Q: Which surface of the target, an Sm domain-containing protein from Mesangiospermae, does this 89-residue minibinder cover?

Target: MSTGGAEKPGSGGGGGGGGSVKTPSDFLKSIRGRPVVVKLNSGVDYRGILACLDGYMNIAMEQTEEYVNGQLKNKYGDAFIRGNNVLYISTSKRTLTDGA

Starting binder: SLSAAEHQAIYEAVAREHRETLRFIERIYQKNLSEKERKRLLREVLSRLETVYAKAEALIASGGASEDSEDLLLEALFAIAIVKQLIAQ

In silico complex, binder last:
Amino acid sequence: MSTGGAEKPGSGGGGGGGGSVKTPSDFLKSIRGRPVVVKLNSGVDYRGILACLDGYMNIAMEQTEEYVNGQLKNKYGDAFIRGNNVLYISTSKRTLTDGA
Amino acid sequence: SLSAAEHQAIYEAVAREHRETLRFIERIYQKNLSEKERKRLLREVLSRLETVYAKAEALIASGGASEDSEDLLLEALFAIAIVKQLIAQ
């Protein structure tokens, strides 16, 4: 017989169910605490752990290393990156062939 | 239906396309370009990122959802937002 069920009429006929991540803000929430590479318009890379981001794309990072032309130039603890300098952020994982 | 190996191969191809597009952004900013030429190239970058986004979306819809493919979708979405800002400034 029926075990009917919970009905989920939802809100009507519309539309698509959402995917789990839909906005740049959702991306940043999903990668918080993960290793990231932040590329700046100067050509510098910062590699480290994403700690937080604000609505102006300002980025706080931990265990941050600065790379220029593939060479490690500085190690920082906590770092703050102004959003207007950012070209992209990648979740690329480190590999042995990556920096070589 | 596609196998896991086939989904992984598609993921790797789209991920490679994304990385190549990010390197294109880098080259744009390493050259001494006029504002007009830079914006023209950034609009090509935007088109490429939208293609990466669409391919990642299709991969996920075809059953290739994974942490990696969802991250790729989000990286593309974020890159699109940034490039739109770069074009607009």

A: It covers a largely hydrophobic patch with a polar rim. Binder helix 3 lies across the target's helical P24, F27 and L28 and its strand from L87 to T91, while binder helix 1 meets target L87 and Y88. All structures and binding outcomes here come from computation, not measurement. Each variant is built on and compared with the incumbent, the best design so far.

Q: Is D71N/L74N likely to make the binder stickier?

A: No, likely less sticky. Binder D71 forms a salt bridge with target R34, and binder L74 rests on target V21 and F27. The variant has no reliable pose. Losing either the charge or the hydrophobic contact could be responsible.

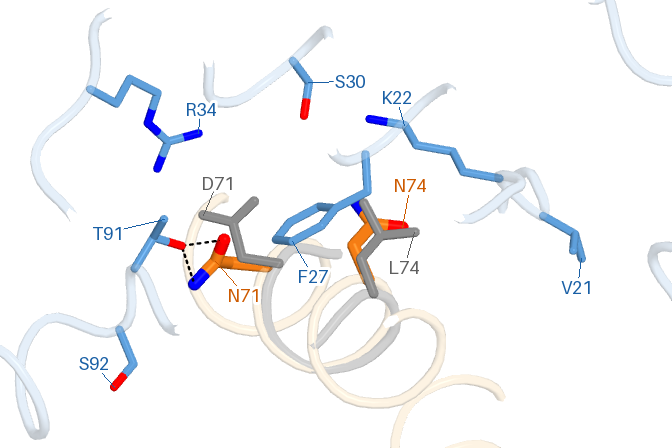
D71N/L74N near target V21, F27 and R34, with old side chains gray, new ones orange and target residues blue. Each close-up shows one of several predicted models, with close polar atoms joined by dashes; the text goes by what most predictions agree on, which may be fewer bonds.

Q: My colleague thinks I82V binds more poorly than the incumbent. Is that true?

A: No, predicted binding is comparable, so the incumbent stays. Isoleucine touches target V86, L87 and Y88; the smaller valine touches M57 and L87. Another branched hydrophobic residue apparently serves here.

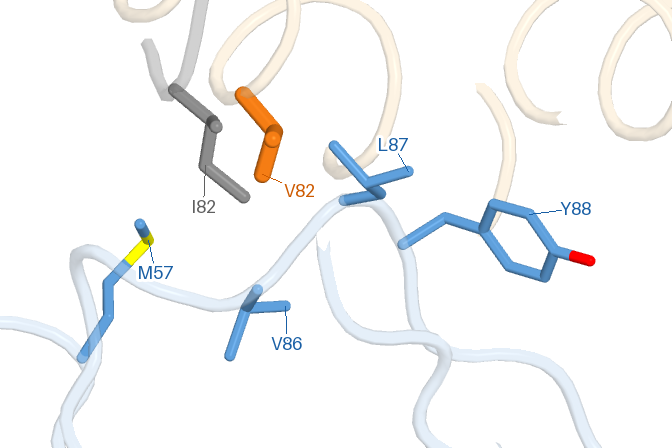
I82V beside target M57, V86, L87 and Y88.

Q: Is E26W a gain or a loss?

A: A wash, as modelled. Glutamate makes a salt bridge to target K39 and a hydrogen bond to target Y88. Tryptophan instead lies against target K39, S42 and G43, so new packing may offset the lost polar bonds.

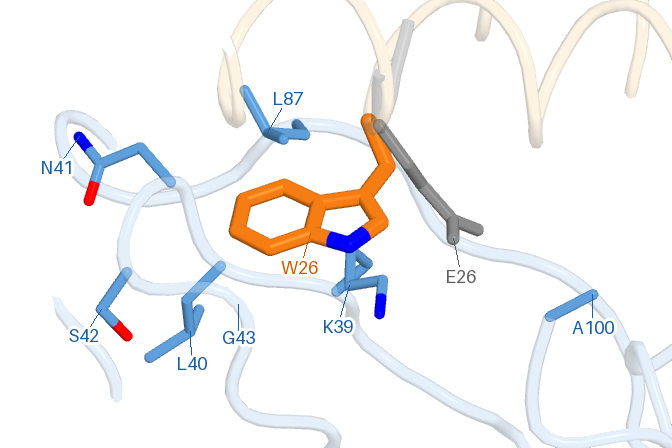
E26W beside target K39, S42 and G43.

Q: What happens to binding with D71E/L86A?

A: It is predicted to weaken. Binder E71 keeps the bridge to target R34 and adds bridges to target K93 and R94, but binder A86 loses leucine's contact with target L87. That loss may outweigh the added charge pairs, though neither swap is tested alone.

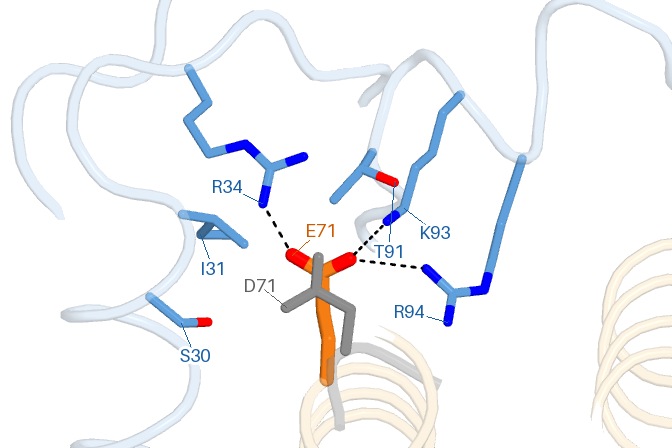
D71E among target R34, T91, K93 and R94.

Q: Should E67P/E75N make the binder stickier?

A: No, likely far less sticky. Binder E67 only grazes target R34, whereas binder E75 contacts target F27 and S90 and hydrogen-bonds to the backbone of target T91. The variant cannot be placed with confidence. Disturbing that bond or putting proline in helix 3 could be to blame.

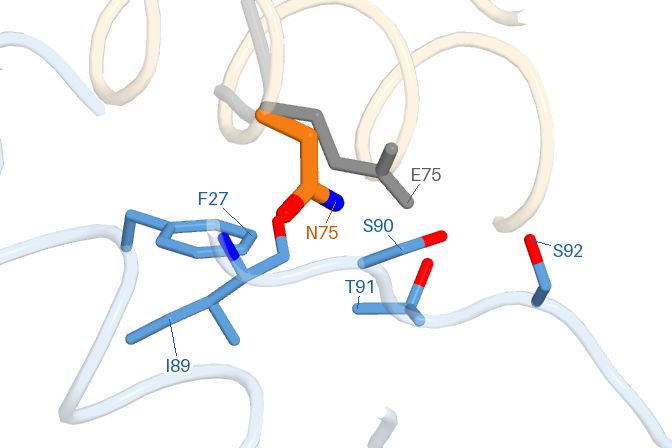
E75N overlaid on the incumbent's pose, near target F27, S90 and T91.

Q: Does E26L/L74N bind more poorly, as my colleague suspects?

A: Yes, far more poorly by prediction, and its pose is uncertain. Leucine cannot reproduce glutamate's polar bonds to target K39 and Y88, and asparagine is a poor chemical match for target V21 and F27. Both variants containing L74N lose, which casts suspicion on that swap without isolating it.

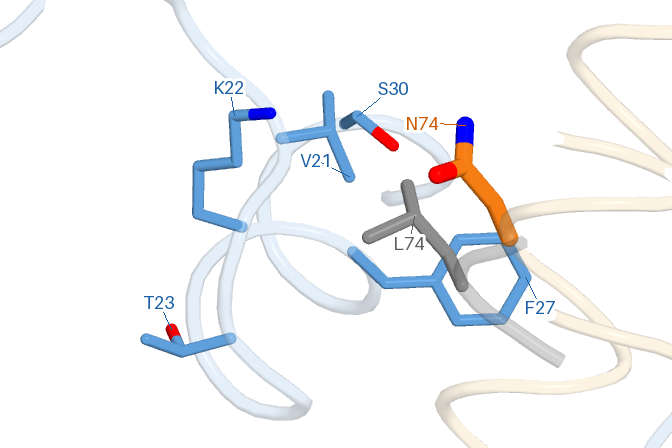
L74N near target V21 and F27.

Q: Would you call D71P a gain or a loss?

A: A predicted loss. The salt bridge to target R34 disappears, and proline merely brushes target F27. Proline also lacks the backbone NH used in helical hydrogen bonding, so the cost may involve shape as well as charge.

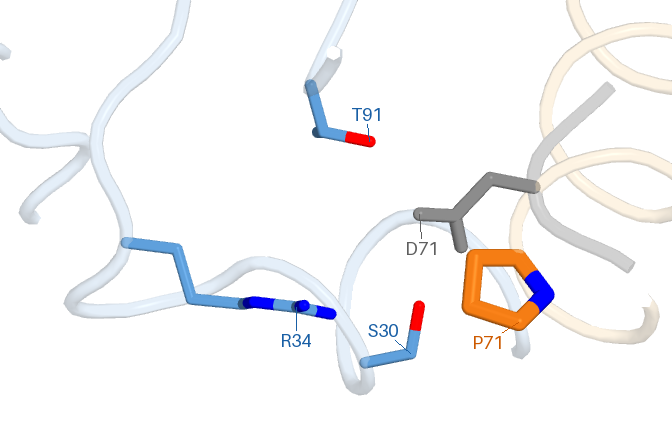
D71P near target S30, R34 and T91.

Q: What does Y29L do to binding?

A: Binding is expected to become much weaker. The binder's tyrosine lies against target N41 and L87, and no dependable pose emerges with leucine. Leucine plausibly lacks the reach and flat surface to cover both.

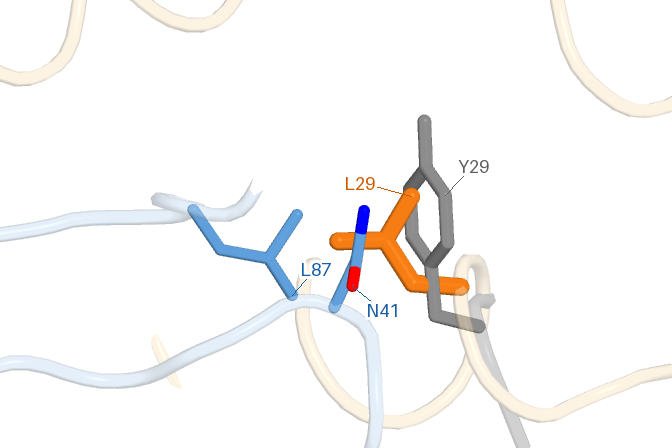
Y29L overlaid on the incumbent's pose, beside target N41 and L87.

Q: Is L22A likely to be stickier?

A: No, likely far less sticky. Binder L22 leans on the ring of target Y88. The variant's placement is unresolved, but alanine is probably too short to keep that contact.

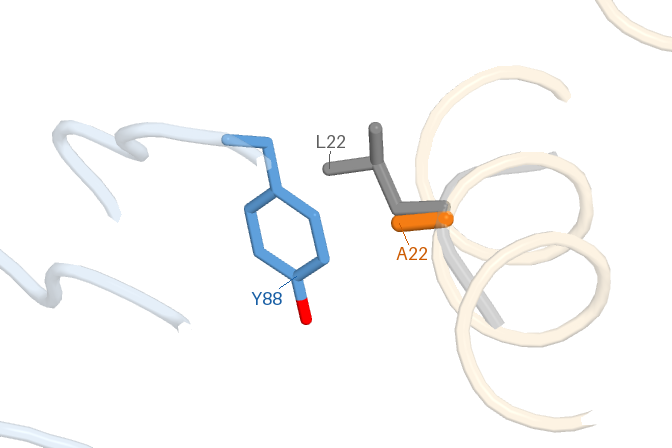
L22A overlaid on the incumbent's pose, beside target Y88.

Q: My colleague expects poorer binding from E67I/E75P. Do you agree?

A: Yes, computed binding is far poorer. Binder E67 has little contact to lose, but binder E75 engages target F27, S90 and T91. No trustworthy pose results. Proline may both remove the hydrogen bond and kink helix 3, although the isoleucine could contribute.

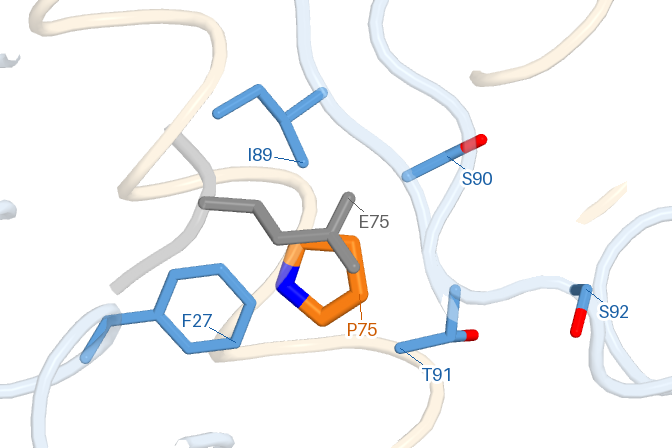
E75P near target F27, S90 and T91.

Q: Is E75W/I82L a gain or a loss?

A: A large loss, by prediction. The original side chains both sit along the target strand, binder E75 at target S90 and T91, and binder I82 at target L87 and Y88. Extra bulk or altered branching might spoil the fit, but without a reliable pose the cause stays open.

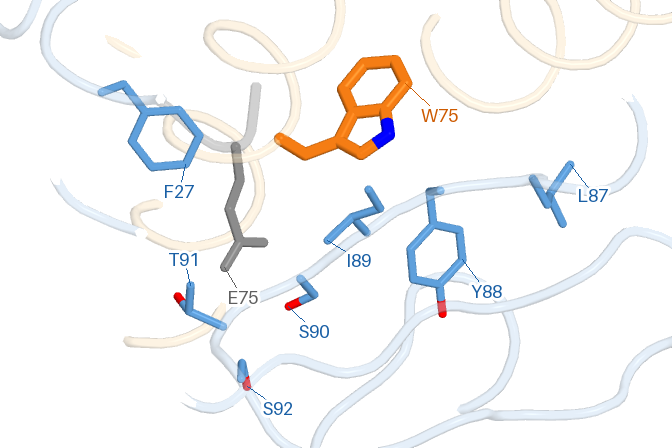
E75W near target F27, I89, S90 and T91.

Q: What happens if we go with L86K?

A: Predicted binding improves greatly, and this becomes the incumbent. Like leucine, lysine rests against target L87, but in a shifted pose it also hydrogen-bonds to target N41 and the backbone of target N84 and V86. A hydrocarbon stem with a charged tip seems to suit this boundary between hydrophobic and polar surface.

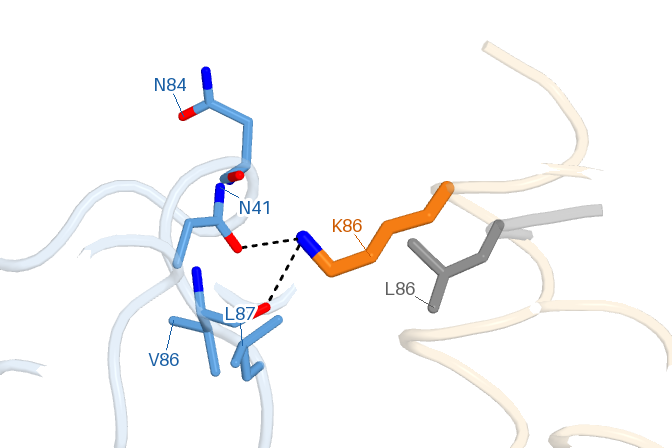
L86K among target N41, N84, V86 and L87.

Q: Is adding F78L likely to make the binder stickier?

A: Yes, likely much stickier, and the swap is carried forward. In the incumbent, phenylalanine contacts target L28, L53 and M57; leucine contacts target L28 and I89. The binder shifts, bringing its L73 onto target F27 and its I82 onto target Y88 and I89, though its K86 lets go of target N84. The smaller side chain may let helix 3 settle better.

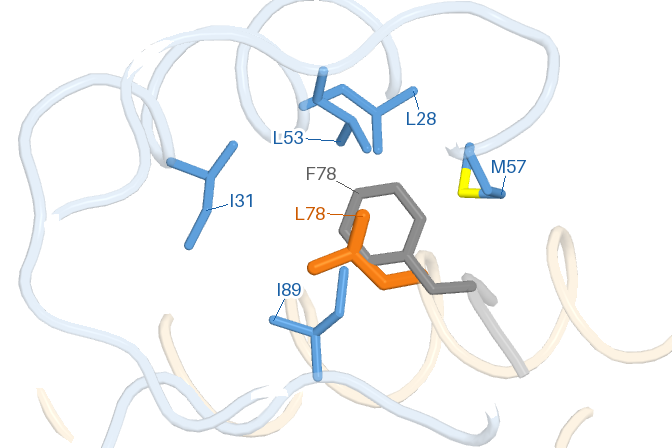
F78L among target L28, L53, M57 and I89.

Q: Is my colleague correct that R19G/D71P binds more poorly?

A: Yes, it is predicted to bind far more poorly. Neither arginine nor glycine at binder position 19 holds a lasting target contact. Proline gives up the bridge to target R34 and most contact with target T91, and the pose moves. This echoes D71P alone, and glycine may additionally loosen helix 1.

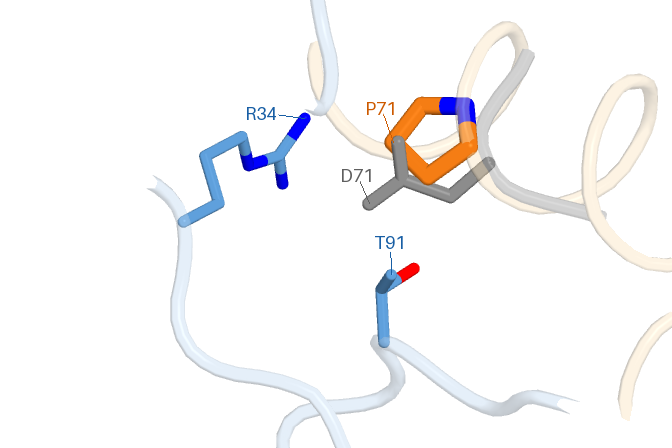
D71P beside target R34 and T91.

Q: Does A81E count as a gain or a loss?

A: Neither, as computed, so it is not kept. Both side chains only skim target M57, suggesting that this position contributes little directly.

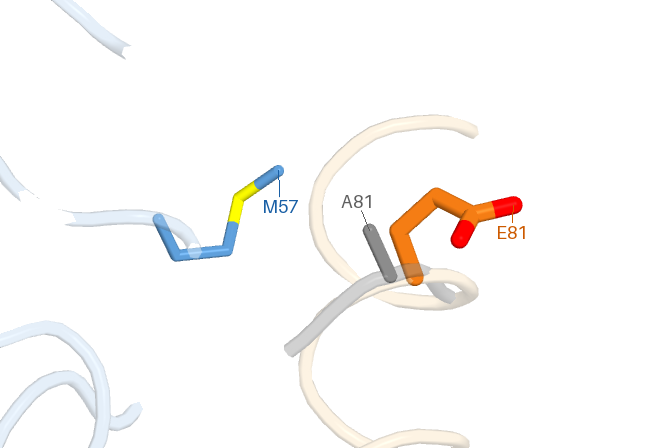
A81E beside target M57.

Q: How does binding respond to Q85V?

A: It is predicted to stay roughly unchanged, and the incumbent stands. Glutamine contacts target Y56 and hydrogen-bonds to its backbone; valine just grazes target G55, Y56 and M57. The bond seems dispensable, or is offset by binder L78 reaching target I31.

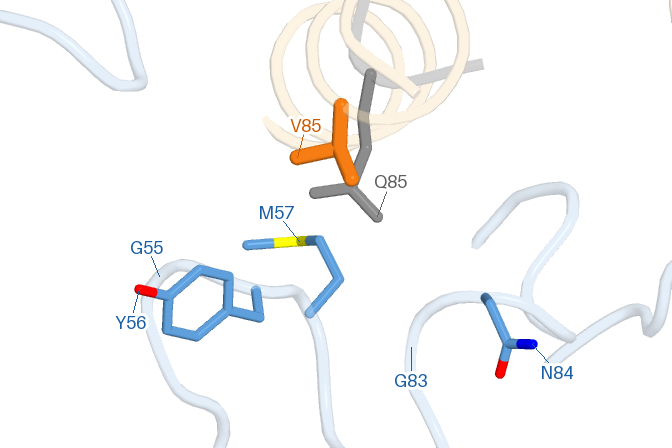
Q85V near target G55, Y56 and M57.

Q: Would I25L/L77W make the binder stickier?

A: Yes, likely stickier, and both swaps join the incumbent. Binder position 25 touches target L87 either way. Tryptophan keeps leucine's contacts with target P24 and F27 and extends to P9 and L28, while binder Y53 also meets target F27. The broad ring is a plausible cause, but the swaps are not separated.

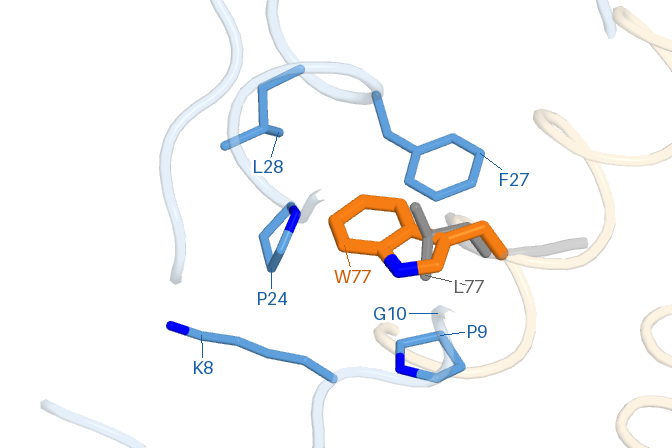
L77W among target P9, P24, F27 and L28.

Q: My colleague thinks E75Y binds more poorly. Does it?

A: No, modelled binding is comparable, and glutamate stays. In a shifted pose, tyrosine trades the hydrogen bonds to target T91 for packing against target I31, I89 and T91, while still touching S90. The exchange appears about even.

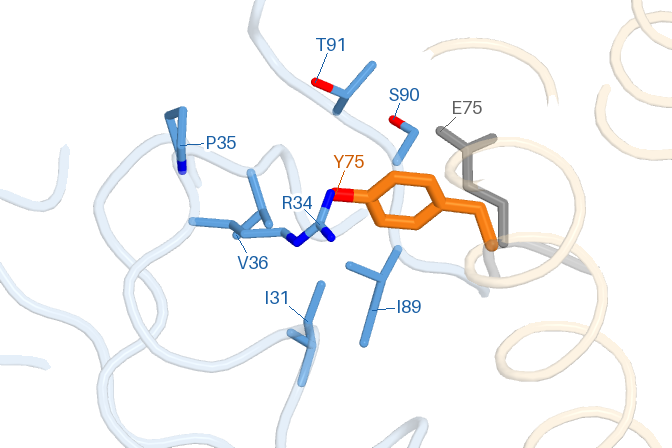
E75Y among target I31, I89, S90 and T91.

Q: Which design comes out best overall?

A: The one carrying I25L/L77W/F78L/L86K, with a confidently modelled interface and far better predicted binding than the start.

Its sequence: SLSAAEHQAIYEAVAREHRETLRFLERIYQKNLSEKERKRLLREVLSRLETVYAKAEALIASGGASEDSEDLLLEAWLAIAIVKQKIAQ

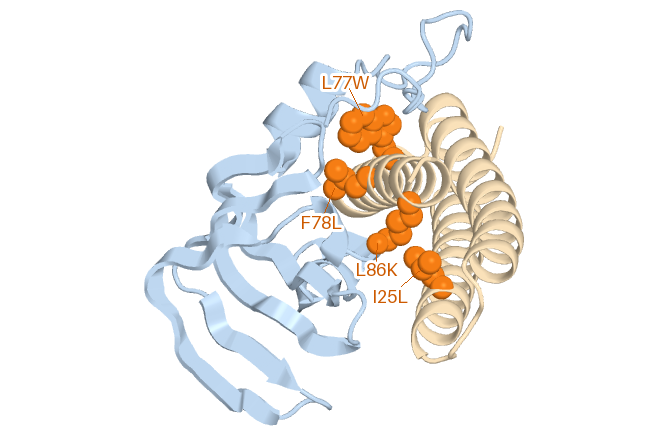
The whole final complex, with the target pale blue, the binder pale orange and the I25L/L77W/F78L/L86K side chains as orange spheres.

Q: What does this target want from a binder?

A: The predictions favor a well-fitted hydrophobic center with polar partners at its edges. On binder helix 1, that means leucine at 22 and tyrosine at 29, covering target Y88 and L87. On helix 3, they favor leucine over phenylalanine at 78 and isoleucine or valine at 82. Paired swaps also suggest a hydrophobic residue at 74 and tryptophan at 77, facing target F27.

At the edges, they favor lysine at binder 86 for target N41 and nearby backbone, aspartate at binder 71 for target R34, and glutamate or tyrosine at binder 75 for the target strand. Binder positions 26, 81 and 85 tolerate the single swaps tried. The predictions argue against shrinking binder 22 or 29, against proline in helix 3 and, less certainly, against asparagine at binder 74.